# A helical minibinder on Immunity protein 50

The starting design is a 70-residue minibinder that rests its second and third helices against Immunity protein 50. All structures and binding effects described here are computed, and none is measured.

Target: MTHLNLRNVIPRCFDRREFEQMDRPAIRHGDHVELACEAVDWVDRDIFPAVVRVVFTDAQGSAWSLVDKAPIFSTDLDSTSALPRPAAVRCVVEEFRAASDAASTPLVLVSTEPDKVAAEDGTSLFLVSLDLLRPSAAR

Starting design: MSPREIIERVIEILKELLKQGKYDEASEVLSAFKAYVQEYAPKLTRDLPREIFEEVYDLSKEIKEGLEAQ

Computed backbone of the complex, before any changes:
């Protein structure tokens, strides 16, 4: 159900059609967004807040891993939560980019600096599909 | 007292207990605090400044290490 079909997961949380209907070319530099990711592994479960690994794939097909305190990624994620499950990282939009070829999905350069979270190698700027983004509720 | 103020007061209580070496007592306070946060203020936890998360994490680690050393 929740993880069996990417269409079922994507349309429910970060449906491209839903996002496009709400914010057609409204995404601009400085907008606050959430980047869809998946919490996949407890790094340290016996501490509070627990430390979790989340992952997402960028527009170039590269997989990224972020490790940080669970509350950074979800209000519903605590040390008793079964994984994997949906999560999100809060970002700010740095640049909106059209795809260069026949791709119909715009690309967005986002920064994870607002929550001071980064990939394990220190990277905090990511080029992602608009399909992975939604407006931030904190805004 | 706001939830933010409650959280900050709990941090101060934990610090005092750890200064006194009272690890079992600190662990009980932390467990009650964890339950309070998860039940009452889950959205508040995500909106707290990162420094608060880091401080609570560091205190939790100190409590765990103190319990293991006993």
């Amino acid at each position: 159900m929740t993880h069996l079909n990417l269409r079922n997961v994507i349309p429910r949380c970060f449906d491209r059609r839903e996002f496009e209907q709400m914010d057609r070319p409204a995404i601009r530099h400085g907008d606050h967004v959430e980047l869809a990711c998946e919490a996949v592994d407890w790094v340290d479960r016996d501490i509070f807040p627990a430390v979790v690994r989340v992952v997402f794939t960028d527009a170039q097909g590269s997989a990224w891993s972020l490790v940080d305190k669970a509350p950074i990624f979800s209000t519903d994620l605590d040390s008793t939560s079964a994984l994997p499950r949906p999560a999100a990282v809060r970002c700010v939009v740095e640049e909106f980019r059209a795809a260069s070829d026949a791709a119909s999905t715009p690309l967005v350069l986002v920064s994870t600096e607002p929550d001071k979270v980064a990939a394990e190698d220190g990277t905090s700027l990511f080029l992602v599909s608009l399909d992975l983004l939604r407006p931030s509720a904190a805004r | 007292m706001s939830p933010r103020e409650i959280i900050e007061r709990v941090i101060e209580i934990l610090k005092e207990l750890l200064k006194q070496g009272k690890y079992d007592e600190a662990s009980e306070v932390l467990s009650a605090f964890k339950a309070y946060v998860q039940e009452y203020a889950p959205k508040l936890t995500r909106d707290l400044p990162r420094e608060i998360f880091e401080e609570v994490y560091d205190l939790s680690k100190e409590i765990k290490e103190g319990l293991e050393a006993q």

Binder residues F33, K34, V37, V56 and S60 gather around F48 in a target loop. From helix 2, R46 lies along target residues 72–75 and forms a salt bridge with target E34, while R50 on helix 3 pairs with target D68. Each design is compared with the template, meaning the best design so far.

## Helix 2 beside target T75

Against the template, T45K with K64A likely ties on binding. Lysine keeps the threonine's contact with target P71 and adds packing and a hydrogen bond to the backbone of target T75. Alanine gives up glancing contacts with target D44 and D46, and binder Q38 leaves target D78. These changes may cancel, or each may matter little. Neither substitution is kept.

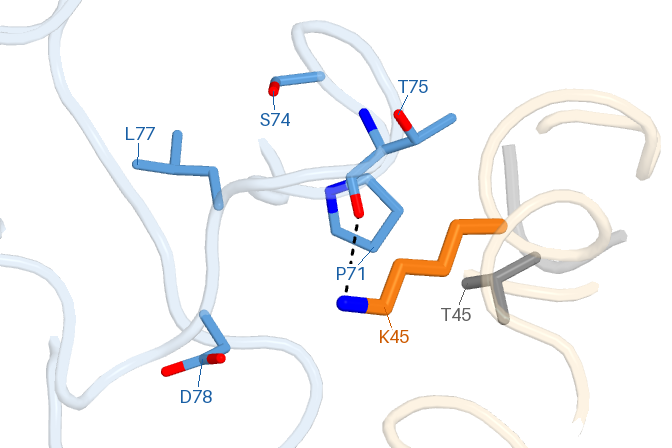
T45K is shown with the old side chain in gray, the new one in orange, and target residues, including P71 and T75, in blue. In every panel, a dashed line is a polar contact in that particular model; the discussion ignores those that don't recur across predictions.

P42L is predicted to be equivalent to the template. Proline only grazes target T75, whereas leucine rests against both T75 and D76. The added contact with this polar loop brings no clear benefit, and the template stands.

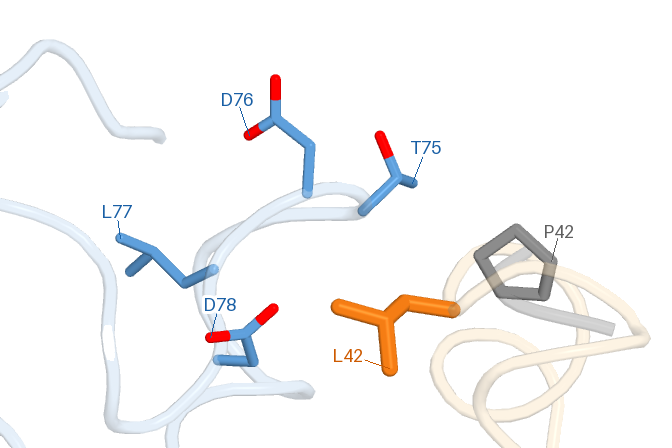
P42L is shown beside target T75, D76, L77 and D78.

## Helix 3 along target F48 and K69

S60R is predicted to be strongly unfavorable for binding and is dropped. Serine fits against target I47 and F48 and hydrogen-bonds to the F48 backbone. With arginine, the binder cannot be placed reliably, plausibly because so close an approach leaves no room for a long side chain.

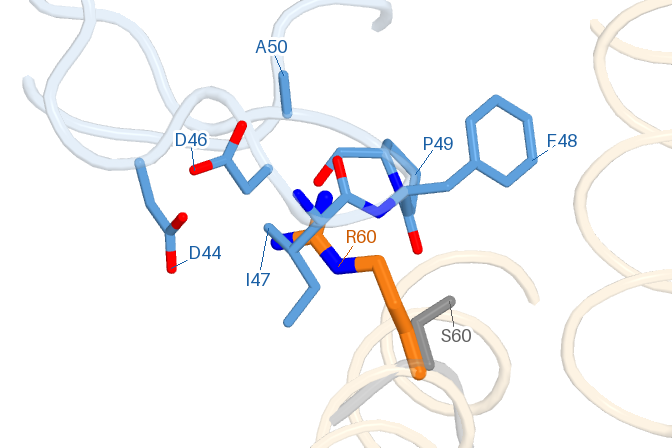
S60R is laid onto the earlier design's pose, near target I47, F48 and P49.

Against the template, E54D likely wins on binding. Glutamate hardly meets target K69, but aspartate, one methylene shorter, forms a salt bridge with it. Binder R50 also gains a hydrogen bond to the backbone of target K116. The better-placed carboxylate appears to outweigh its nearness to the like charge of target D68. This design becomes the template.

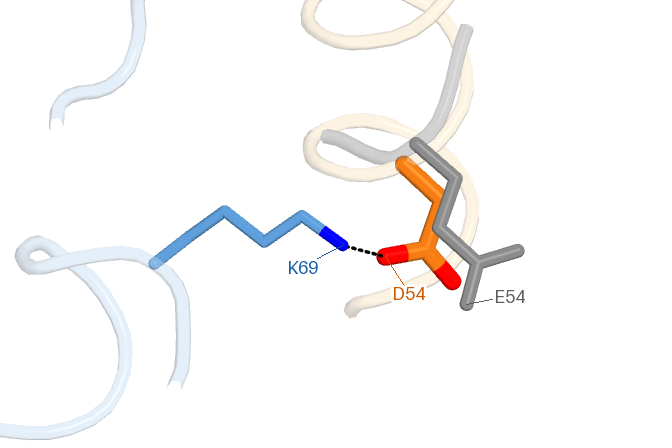
E54D is shown with target K69.

P42L with F53I is modelled as stronger than the template. Leucine again meets target T75 and D76. At position 53, the ring's contacts with target P71 and I72 give way to isoleucine lying against target K69, and binder R50 loses its contacts with target K116. Since P42L alone ties on the earlier template, F53I or the combination probably matters, although F53I is never tested alone. Both are carried forward.

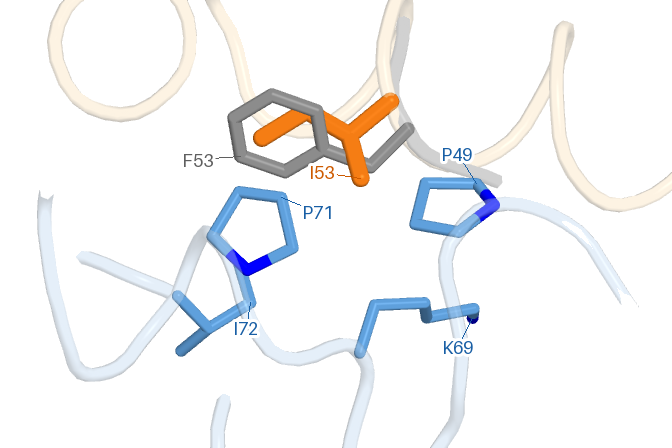
F53I is shown among target P49, K69, P71 and I72.

## Position 50 between target D68 and D115

R50Y with S60Q is computed to be highly unfavorable for binding. In the template, R50 pairs with target D68, lies against target I72 and hydrogen-bonds to the backbone of target D115, while S60 holds the target F48 backbone. The variant yields no trustworthy arrangement and is discarded. Lost charge, crowding at position 60, or both could be responsible.

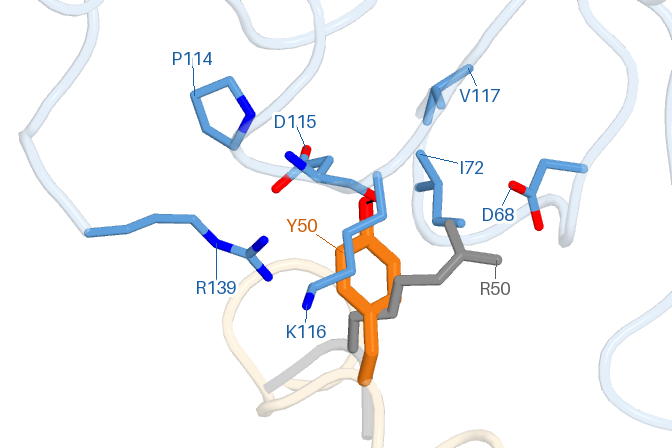
R50Y is shown near target D68, I72 and D115.

Against the template, R50N likely loses on binding. Asparagine keeps the hydrogen bond to the target D115 backbone and adds one to target R139, but it engages neither D68 nor I72 of the target. The salt bridge from binder E51 to target K116 also disappears. A short, neutral amide seems a poor replacement for arginine's reach and charge, so R50 stays.

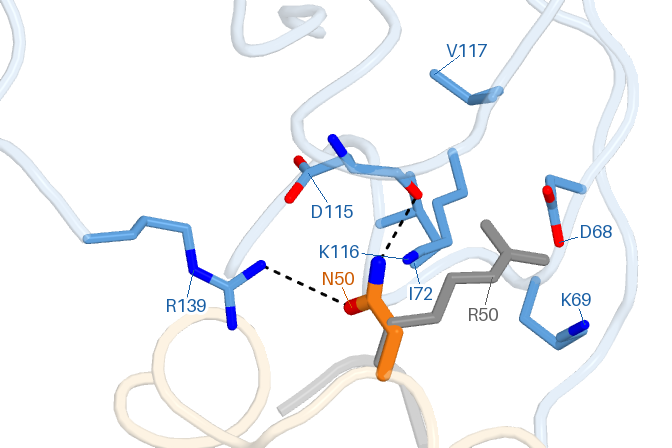
R50N is shown with target D68, I72, D115 and R139.

K34N with R50W is predicted to be much weaker than the template. Position 34 still touches target F48. Tryptophan lies on target D115 and K116, without arginine's salt bridge or hydrogen bond. Binder R46, E51 and S60 also lose contacts with target A88, K116 and F48, respectively. The bulky ring may unsettle the wider interface, though K34N could contribute. Neither is kept.

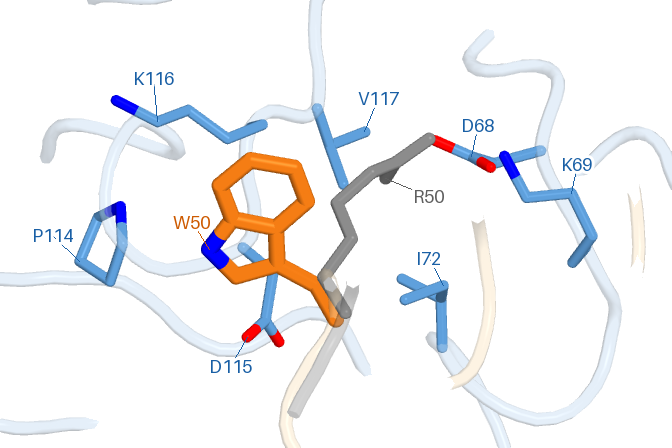
R50W is shown near target D68, D115 and K116.

## Position 46 between target E34 and R90

K34Y with R46Q is expected to be unfavorable for binding. Tyrosine keeps contact with target F48 and adds a hydrogen bond to target S79. Glutamine, however, forfeits arginine's hold on the target: the E34 salt bridge, hydrogen bonds to A88 and R90, and packing along F73, S74, T75 and R90. It makes only a backbone hydrogen bond to target R139. That exchange is the likelier cause, and the pair is dropped.

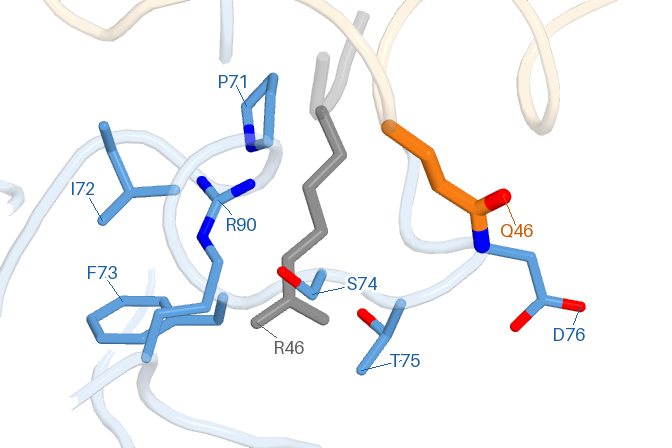
R46Q is shown beside target F73, S74, T75 and R90.

Against the template, K34V with R46Y likely ties on binding. Valine preserves the contact with target F48. Tyrosine covers the same target surface as arginine and replaces the salt bridge to target E34 with a hydrogen bond. Filling this site and reaching the carboxylate may therefore matter more than positive charge. The template is unchanged.

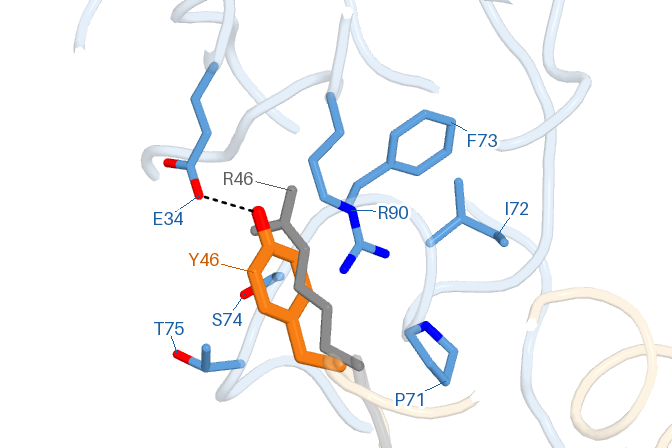
R46Y is shown with target E34, F73, T75 and R90.

R46V with S60A is modelled as weaker than the template. Valine merely brushes target T75, leaving arginine's site largely empty. Alanine touches target I47 but lacks the hydroxyl that bonds to the target F48 backbone. Either loss could explain the result, despite a new contact between binder I53 and target I72. Both substitutions are set aside.

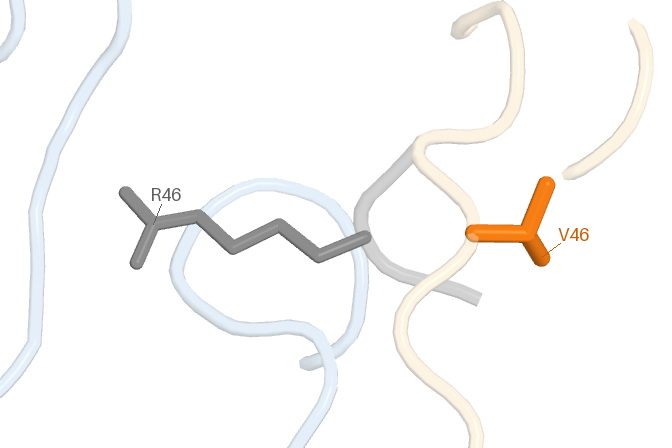
R46V is shown with the old binder laid onto the new pose.

## Around target F48, D78 and D68

K34I with Q38K is predicted to be neutral for binding and is not kept. Position 34 still leans on target F48, and position 38 on target D78. Isoleucine can presumably stand in for lysine's hydrocarbon stem, while the new lysine forms no salt bridge with the neighboring aspartate.

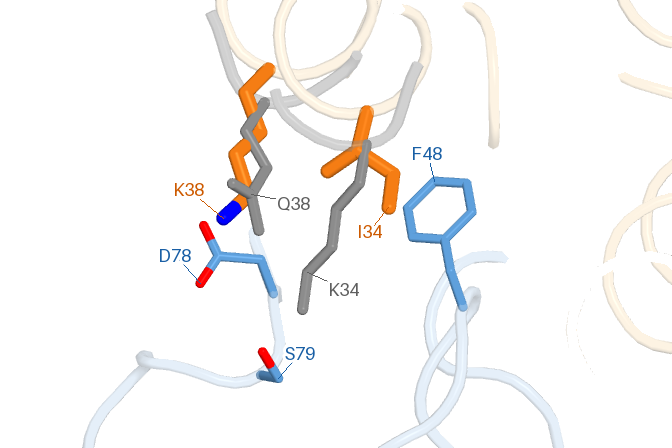
Q38K and K34I are shown with target F48, D78 and S79.

Against the template, K34Y with R50K likely loses on binding. Tyrosine stays on target F48, and lysine retains arginine's links to target D68, I72 and D115 while adding a hydrogen bond to the target K116 backbone. Binder S60 loses its packing against target F48, but that also occurs in a tied design. The contacts do not explain this loss, and neither substitution is retained.

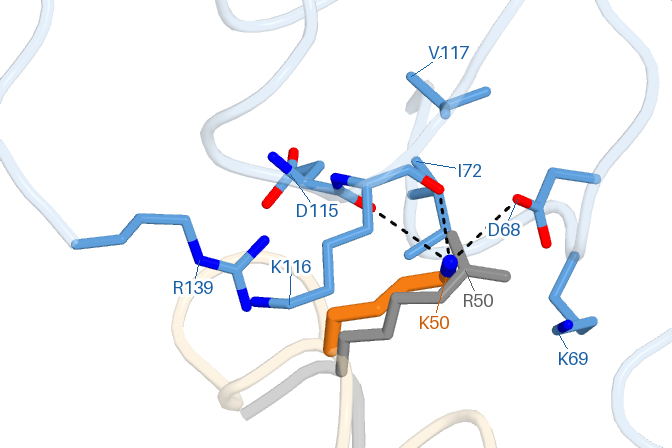
R50K is shown among target D68, I72, D115 and K116.

## Helix 1 and the target loop from T75 to D78

P3F is computed to be stronger than the template. Neither residue makes lasting contact with the target from this position in helix 1, although binder L42 gains a contact with target D78. An indirect effect on how the helices sit is possible, but the contacts leave the cause open. This design becomes the template.

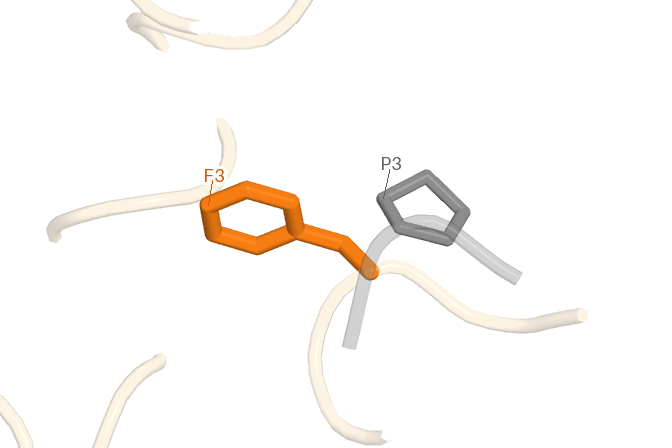
P3F is shown with no target residue close enough to draw.

K43R is expected to be neutral for binding. Lysine's packing against target T75 gives way to a hydrogen bond between the two backbones, which needs no particular side chain. Binder R50 also regains its bond to the target K116 backbone, without evident benefit. K43 stays.

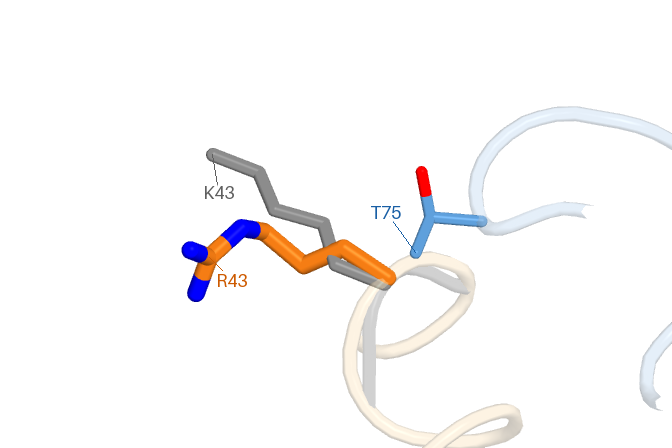
K43R is shown beside target T75.

Against the template, Q38V likely ties on binding and is not adopted. Valine rests on target D78 just as glutamine and lysine do, suggesting that this contact is largely indifferent to polarity.

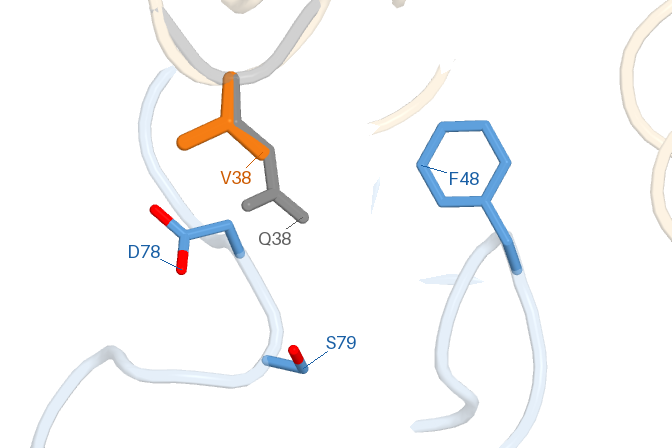
Q38V is shown with target F48, D78 and S79.

## The interface as a whole

The best design carries P3F, P42L, F53I and E54D. It is predicted to bind far better than the start, with a confidently modelled interface.

Final design: MSFREIIERVIEILKELLKQGKYDEASEVLSAFKAYVQEYALKLTRDLPREIIDEVYDLSKEIKEGLEAQ

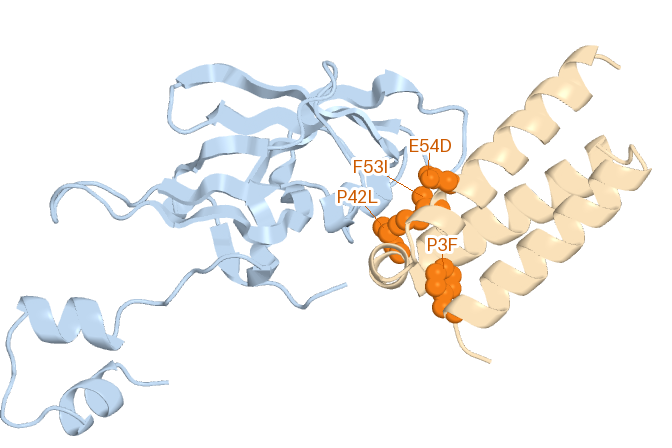
The final complex is shown with the target in pale blue, the binder in pale orange, and side chains that differ from the start as orange spheres.

The predictions favor a binder anchored at positions 46, 50 and 60. Position 46 suits arginine or tyrosine, large enough to cover target F73–T75 and able to bond to target E34. Position 50 does best as arginine, spanning target D68 and D115. Position 60 suits a small serine that bonds to the backbone of target F48, a residue also flanked by the binder's hydrophobic F33, V37 and V56. Designs with glutamine or valine at 46, any tested replacement at 50, or a long side chain at 60 fare worse, so these are best avoided, although most are tested only in pairs.

Around these anchors, the predictions favor aspartate at 54 to pair with target K69, isoleucine at 53 together with leucine at 42, and phenylalanine at 3, away from the target. Binder positions 38 and 43 appear tolerant, and extra contacts with target T75 alone bring no clear predicted gain.